Scientist: What surface does our minibinder cover on this YozE SAM-like domain-containing protein from Actinomycetaceae?

The target sequence is: MNFYDWMIQTHHDGTGPASHLAADMEADFYTGPYTHQAILAHLHECGAIDACIETFEECWREYLTSPTRNRRSKRRPLKAPRPLIGRWEDSNQGTFLTLDKERQQALMEWIRTDLTHGRDWCSKTSYGLKHLFERDTGHYVTNAQFKDAMIIAGYQPKNIKALNHCYRLHPLSPAFNPERR

The starting binder is: SDDEEDEEEFKEYRAELIVEARAQGNAELFNVPSDELREYVAFFKRKGNLKMARKVLEVLKAQ

Modelled complex:
Amino acid sequence: MNFYDWMIQTHHDGTGPASHLAADMEADFYTGPYTHQAILAHLHECGAIDACIETFEECWREYLTSPTRNRRSKRRPLKAPRPLIGRWEDSNQGTFLTLDKERQQALMEWIRTDLTHGRDWCSKTSYGLKHLFERDTGHYVTNAQFKDAMIIAGYQPKNIKALNHCYRLHPLSPAFNPERR
Amino acid sequence: SDDEEDEEEFKEYRAELIVEARAQGNAELFNVPSDELREYVAFFKRKGNLKMARKVLEVLKAQ
């Protein structure tokens, strides 16, 4: 089975970084080769933070030695995306408005306090920014749910049709403080 | 043209989320200025979407 199917099957039911990565991969429309190099390049293009890359490398090493690696995937290949329940391609597992109130409040408060409007496009994407939110609060949200929250907060993305959004953010936004590592 | 189309799509979706969030009883999360809501009412009227214009107007009246 390929690494995507193995991650989803193996790490579906956790609360740690590997389970967060598996959930992201389940929502991800990656169509490239399932090689280490190709997936790593994809994560960098998405704007994955260093902690996410470290998690990927640990999971890849586990995958290479897993007794289930050579088994046929129980997941059938996706033939077509399910109809979207929101605006984004990756909204099929939920929108911001499907989050519980605690996560809605935590996400909106984090955006209000830890991101600051800036003049220049930030190199961090919605994918990387949601990882900073998860690091800071311990709450998991999808990339689609994070993109919805940024729309609600009034952050216009550079390209609204992109899978991973970029925003104009101040480089001194509290979320970017290196002491929060 | 692509930038204008993206800005209009942003406004449309932001207004839809605001309306739906208020319907769920979560209006306190958003604190949208009344001037912005008036802009959205005008935007939907120009687009001929009177149903959304009325929904945004209801949010504005409740503020």

Colleague: It covers helices and loops where hydrophobic L97, I151, I152 and I160 lie among charged R87, D148 and K161. The binder meets them with its first helix and the following loop. It has 63 residues, so every higher number here belongs to the target. All structures and binding effects are computed, not measured.

Scientist: What does the first round's substitution, N31→P in the binder's loop, do?

Colleague: It is predicted to leave binding about the same, and is not kept. Neither side chain steadily contacts the target, although Q24 gains a hydrogen bond to Q104.

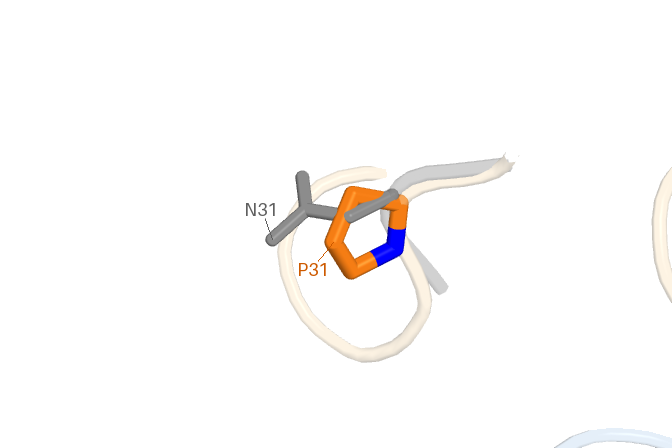
N31→P, with the old side chain gray and the new orange; target residues, blue in other close-ups, are too distant to appear. These views use one predicted model apiece and draw its polar contacts as dashes; some don't hold up in repeat predictions, and the text doesn't count them.

Scientist: And E12→K + Q24→M + N26→D, spanning the first helix and loop?

Colleague: They are predicted to impair binding greatly. Originally E12 forms a salt bridge with R87, Q24 rests on L97 and N26 hydrogen-bonds to Q104. The variant cannot be placed reliably. Lysine may repel R87, but its effect is not isolated.

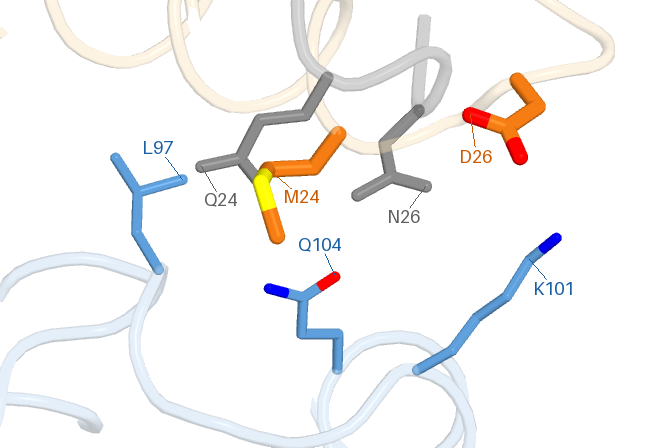
Q24→M + N26→D beside target L97, K101 and Q104.

Scientist: What about D35→S in the second helix?

Colleague: Predicted binding hardly changes, so D35 stays. Neither residue makes lasting contact with the target.

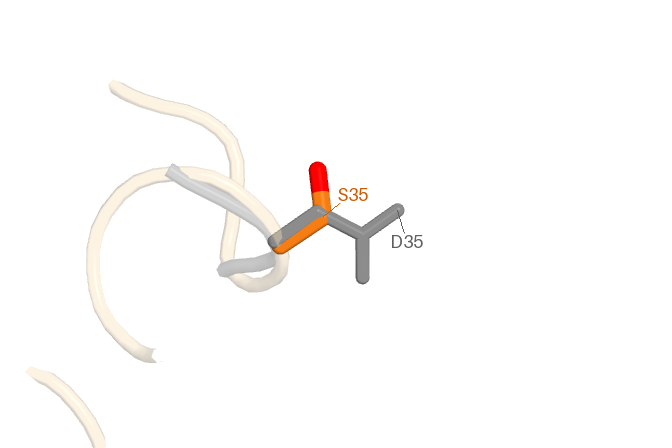
D35→S, with no target residue near enough to draw.

Scientist: How does E9→N in the first helix fare?

Colleague: It is predicted to impair binding. Glutamate forms salt bridges with R87 and K161 and lies against I160. Asparagine keeps only the I160 contact, perhaps giving up charge pairing with little in return.

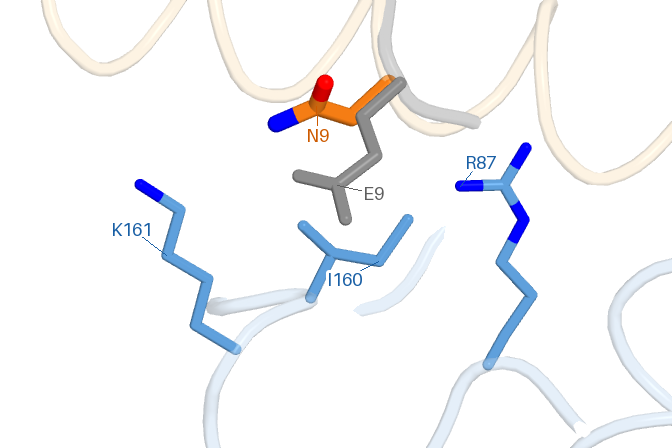
E9→N beside target R87, I160 and K161.

Scientist: And E5→Q + F10→L + Y13→R, along that helix?

Colleague: This set is predicted to impair binding severely. Position 5 still only grazes K161. Leucine reaches I160 but loses F10's contacts with G154 and Y155. Arginine turns Y13's hydrogen bond to D148 into a salt bridge, but abandons W88 and I151 and puts positive charge beside R87. Lost aromatic packing and repulsion may both contribute.

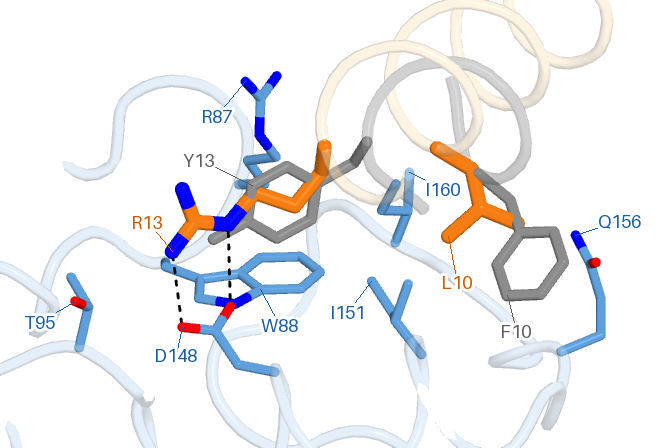
F10→L + Y13→R near target R87, W88, D148 and I151.

Scientist: What happens with E9→L?

Colleague: It is predicted to improve binding, giving the best design so far. Like asparagine, leucine loses both salt bridges and keeps the I160 contact, so those bridges are dispensable. The likely difference is that a nonpolar side chain suits I160's hydrocarbon surface, whereas burying a polar amide costs hydrogen bonds to water.

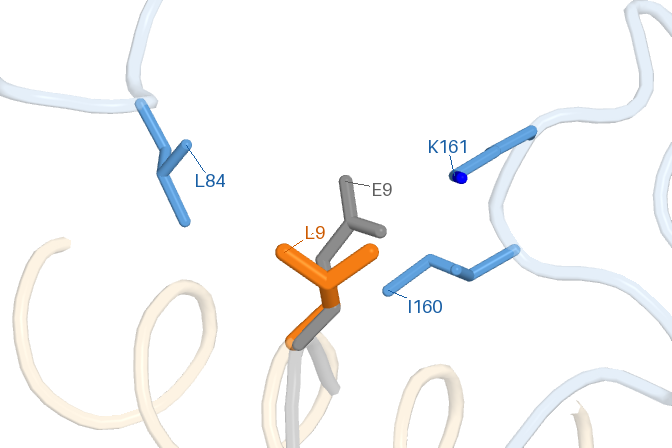
E9→L near target L84, I160 and K161, with the old binder overlaid on the new pose.

Scientist: With L9 in place, what about R14→N in the same helix?

Colleague: That alone is predicted to impair binding greatly. R14 hydrogen-bonds to the backbone of I151 and I152 and lies against I151 and G154. No dependable pose emerges with asparagine, which is probably too short to reach those backbone oxygens.

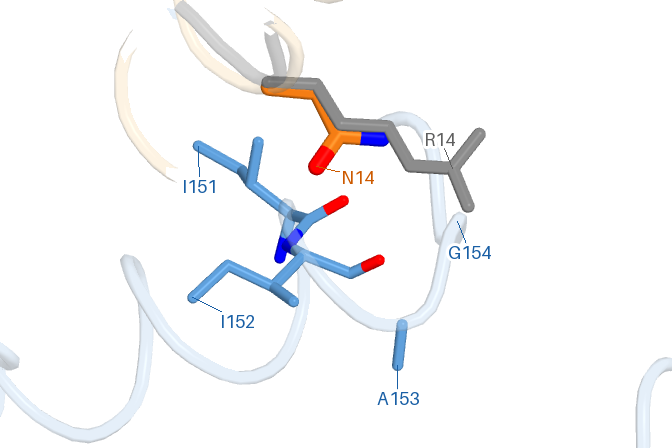
R14→N overlaid on the earlier pose, near target I151, I152 and G154.

Scientist: And F10→L + E16→L + F30→Y, across helix and loop?

Colleague: Together they are predicted to impair binding sharply. L10 trades F10's patch of I151, G154, Y155 and Q156 for P157 and I160. L16 reaches I85, where E16 has no steady partner in this design, and Y30 adds M108 to I152. Elsewhere, the E5–K161 salt bridge and L9–I160 contact disappear. The gains apparently cannot cover the losses.

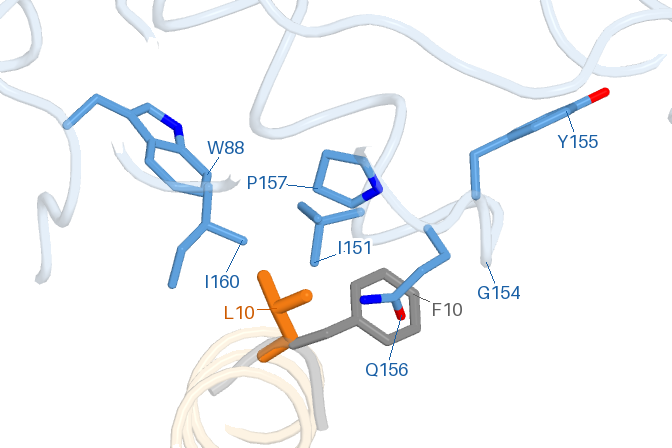
F10→L among target I151, G154, Y155, Q156, P157 and I160.

Scientist: What comes of Y13→H + N26→L + V41→I, in the first helix, loop and second helix respectively?

Colleague: They are predicted to improve binding, and join L9 in the best design so far. Histidine keeps tyrosine's current contacts, W88 and I160, and adds R87. L26 replaces a hydrogen bond to Q104 with packing against K101 and Q104, plausibly along their hydrocarbon portions. Position 41 stays off the interface. L29 also gains M108, while Q24 loses a hydrogen bond to L97's backbone. No single substitution can take the credit.

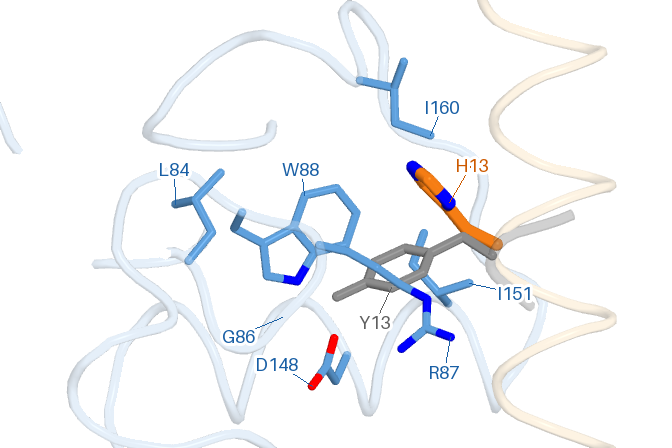
Y13→H among target R87, W88, D148 and I160.

Scientist: How does N31→P behave in this background?

Colleague: Here it is predicted to impair binding, unlike before. Neither residue has a steady target partner, so the contacts don't explain it.

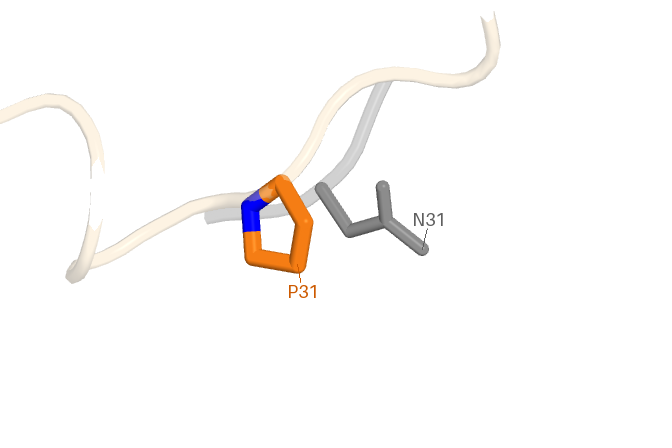
N31→P, with no target residue within drawing distance.

Scientist: And E16→K in the first helix?

Colleague: The charge reversal is predicted to impair binding. E16 now pairs with R87, whereas lysine touches I85 instead. H13, L17 and E20 also lose R87, suggesting that one substitution unsettles the whole group around that arginine.

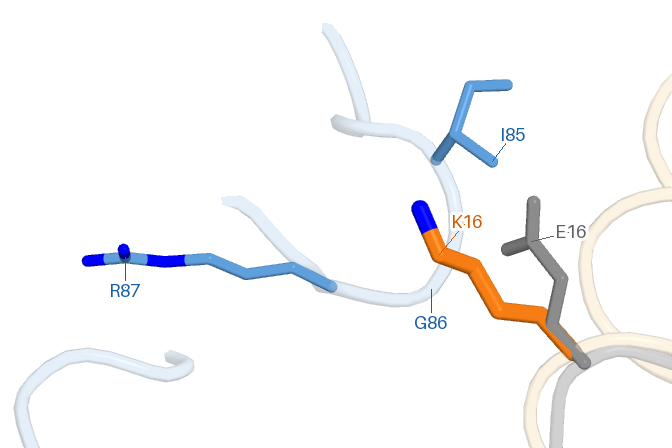
E16→K beside target I85, G86 and R87.

Scientist: What about F30→V in the loop?

Colleague: Valine is predicted to impair binding. Both residues touch I152, but the smaller one probably covers less of that hydrophobic surface.

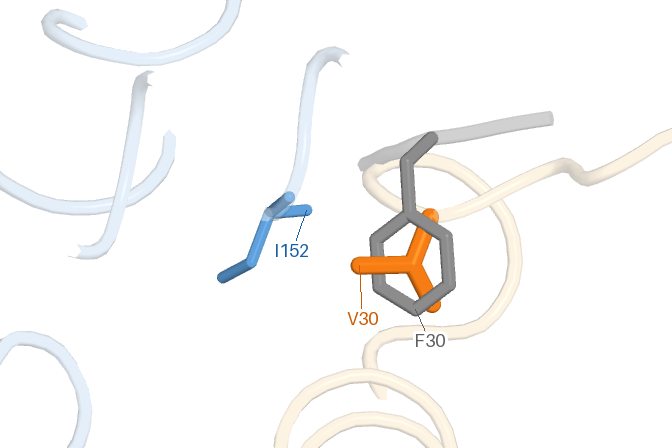
F30→V beside target I152, with the old binder overlaid on the new pose.

Scientist: How does a round with E5→D + L9→K + Q24→R, all in the first helix, turn out?

Colleague: It is predicted to impair binding greatly, though the contacts don't show why. D5 keeps the K161 salt bridge, K9 still touches I160 and K161, and R24 stays on L97, adding a hydrogen bond to its backbone. One possibility is that lysine suits nonpolar I160 and positive K161 poorly.

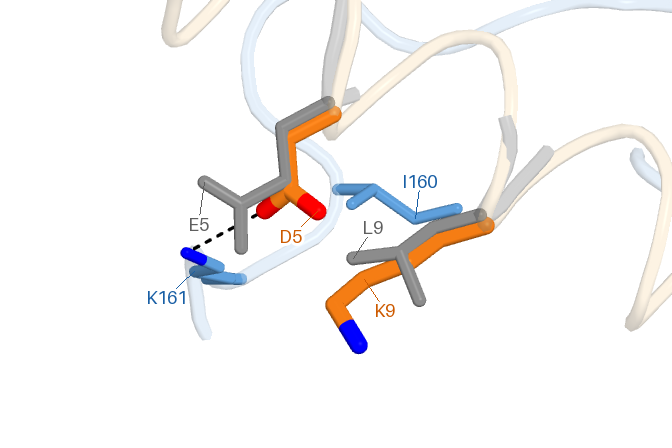
E5→D + L9→K beside target I160 and K161.

Scientist: And P33→S in the loop?

Colleague: Binding is expected to stay much the same, so P33 remains. Neither residue engages the target consistently.

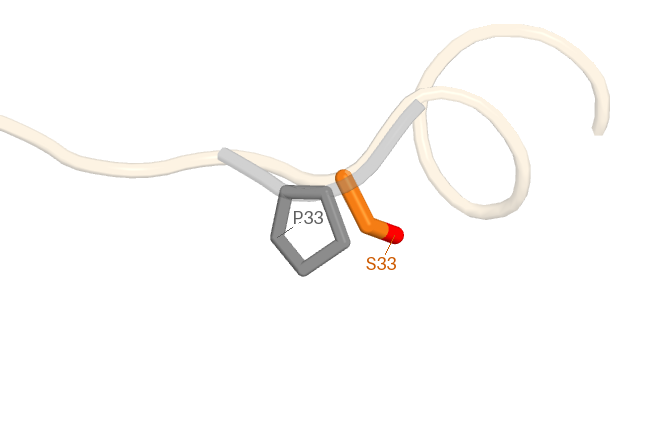
P33→S, with no target residue close enough to show.

Scientist: What about E7→Q + F10→L + L17→F in the first helix?

Colleague: These are predicted to impair binding severely. Beforehand, E7 merely brushes Q156, F10 covers its patch around G154, and L17 nestles among R87, D148, I151 and I152. Afterwards, the binder's placement is uncertain. Removing one ring may leave a gap while adding another causes crowding.

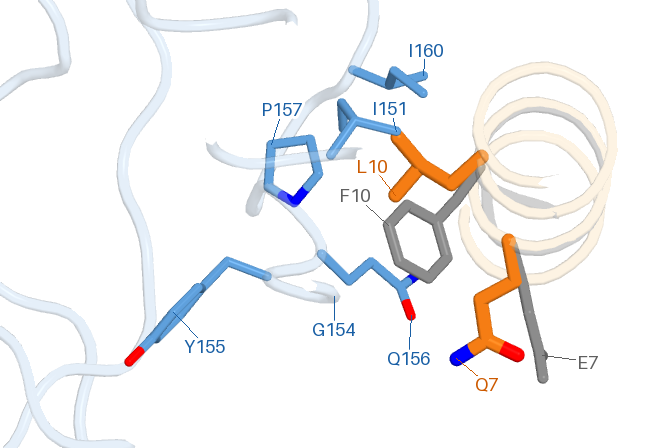
E7→Q + F10→L overlaid on the earlier pose, near target I151, Y155 and Q156.

Scientist: And D6→T + E7→L + E20→Q, on the same helix?

Colleague: Removing these acids is predicted to impair binding. Position 6 still touches I160, and position 7 still skims Q156. Q20 keeps L97 but loses the salt bridge to R87, a plausible cause that this round cannot isolate.

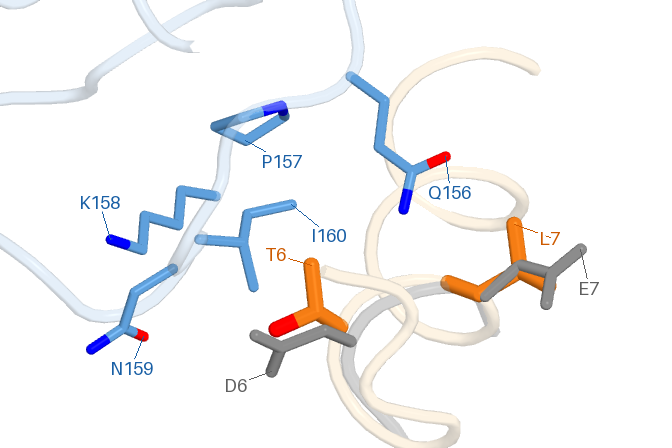
D6→T + E7→L near target Q156, P157 and I160.

Scientist: What does H13→F + R14→F + E20→D do there?

Colleague: It is predicted to impair binding greatly. The old residues supply packing around W88, hydrogen bonds to the target backbone and an R87 salt bridge; the variant has no trustworthy pose. Phenylalanine cannot make R14's hydrogen bonds, which fits the R14→N result, though the other substitutions may matter too.

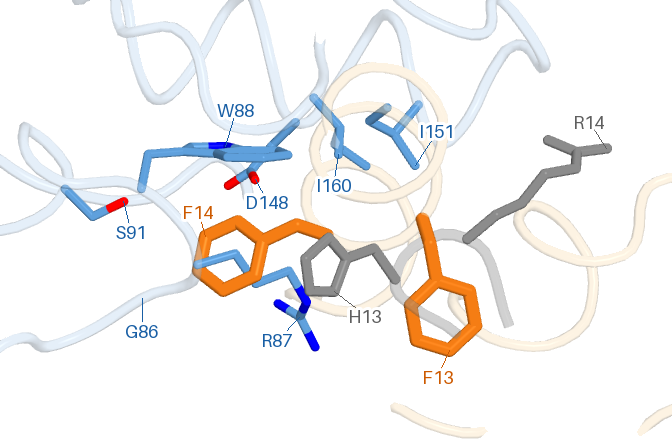
H13→F + R14→F overlaid on the earlier pose, near target R87, W88 and I151.

Scientist: And E5→R + L17→V + G25→S, across helix and loop?

Colleague: This combination is predicted to impair binding sharply. E5 pairs with K161, L17 sits against I151 and I152, and G25 just grazes K101, but the variant's contacts cannot be assigned reliably. Arginine might repel K161, and valine might underfill leucine's space.

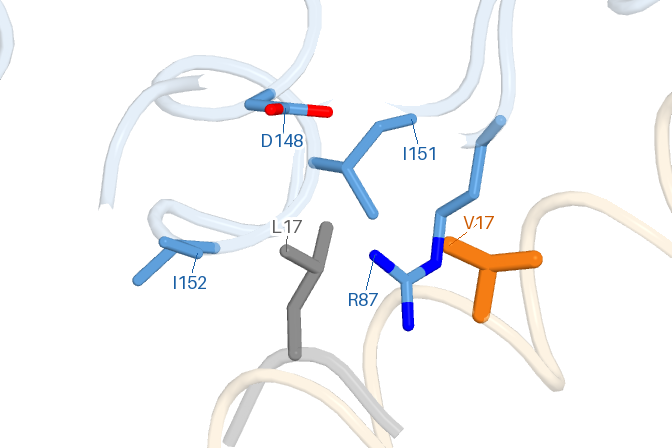
L17→V overlaid on the earlier pose, near target R87, D148, I151 and I152.

Scientist: Which design is best overall?

Colleague: The one carrying E9→L + Y13→H + N26→L + V41→I. It is predicted to bind far better than the start, with a confidently modelled interface.

Its sequence is: SDDEEDEELFKEHRAELIVEARAQGLAELFNVPSDELREYIAFFKRKGNLKMARKVLEVLKAQ

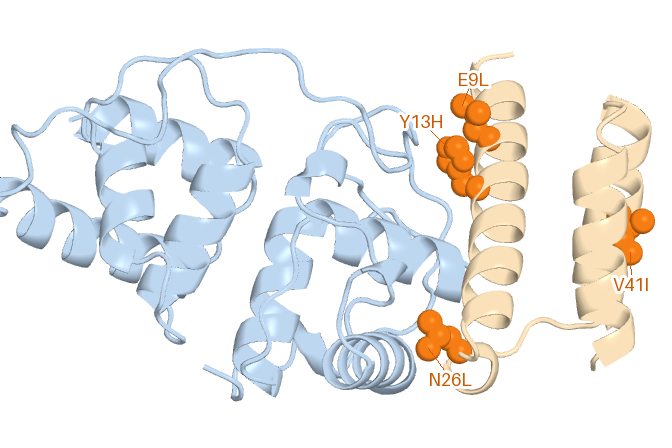
The final complex, with the target pale blue, the binder pale orange and side chains that differ from the start as orange spheres.

Scientist: So what does this target want from a binder?

Colleague: The predictions favor a helix that combines hydrophobic packing with well-placed charges. Single substitutions support leucine at 9 against I160, arginine at 14 reaching the backbone of I151 and I152, glutamate at 16 facing R87, and a large hydrophobic residue at loop position 30 over I152.

Combined substitutions suggest, less firmly, phenylalanine at 10, histidine at 13, leucines at 17 and 26, and glutamates at 5 and 20 for K161 and R87. The predictions disfavor positive charge near those two target residues, asparagine at 9, and shrinking R14 or F30. Substitutions away from the interface, at 31, 33 and 35, offer no predicted gain.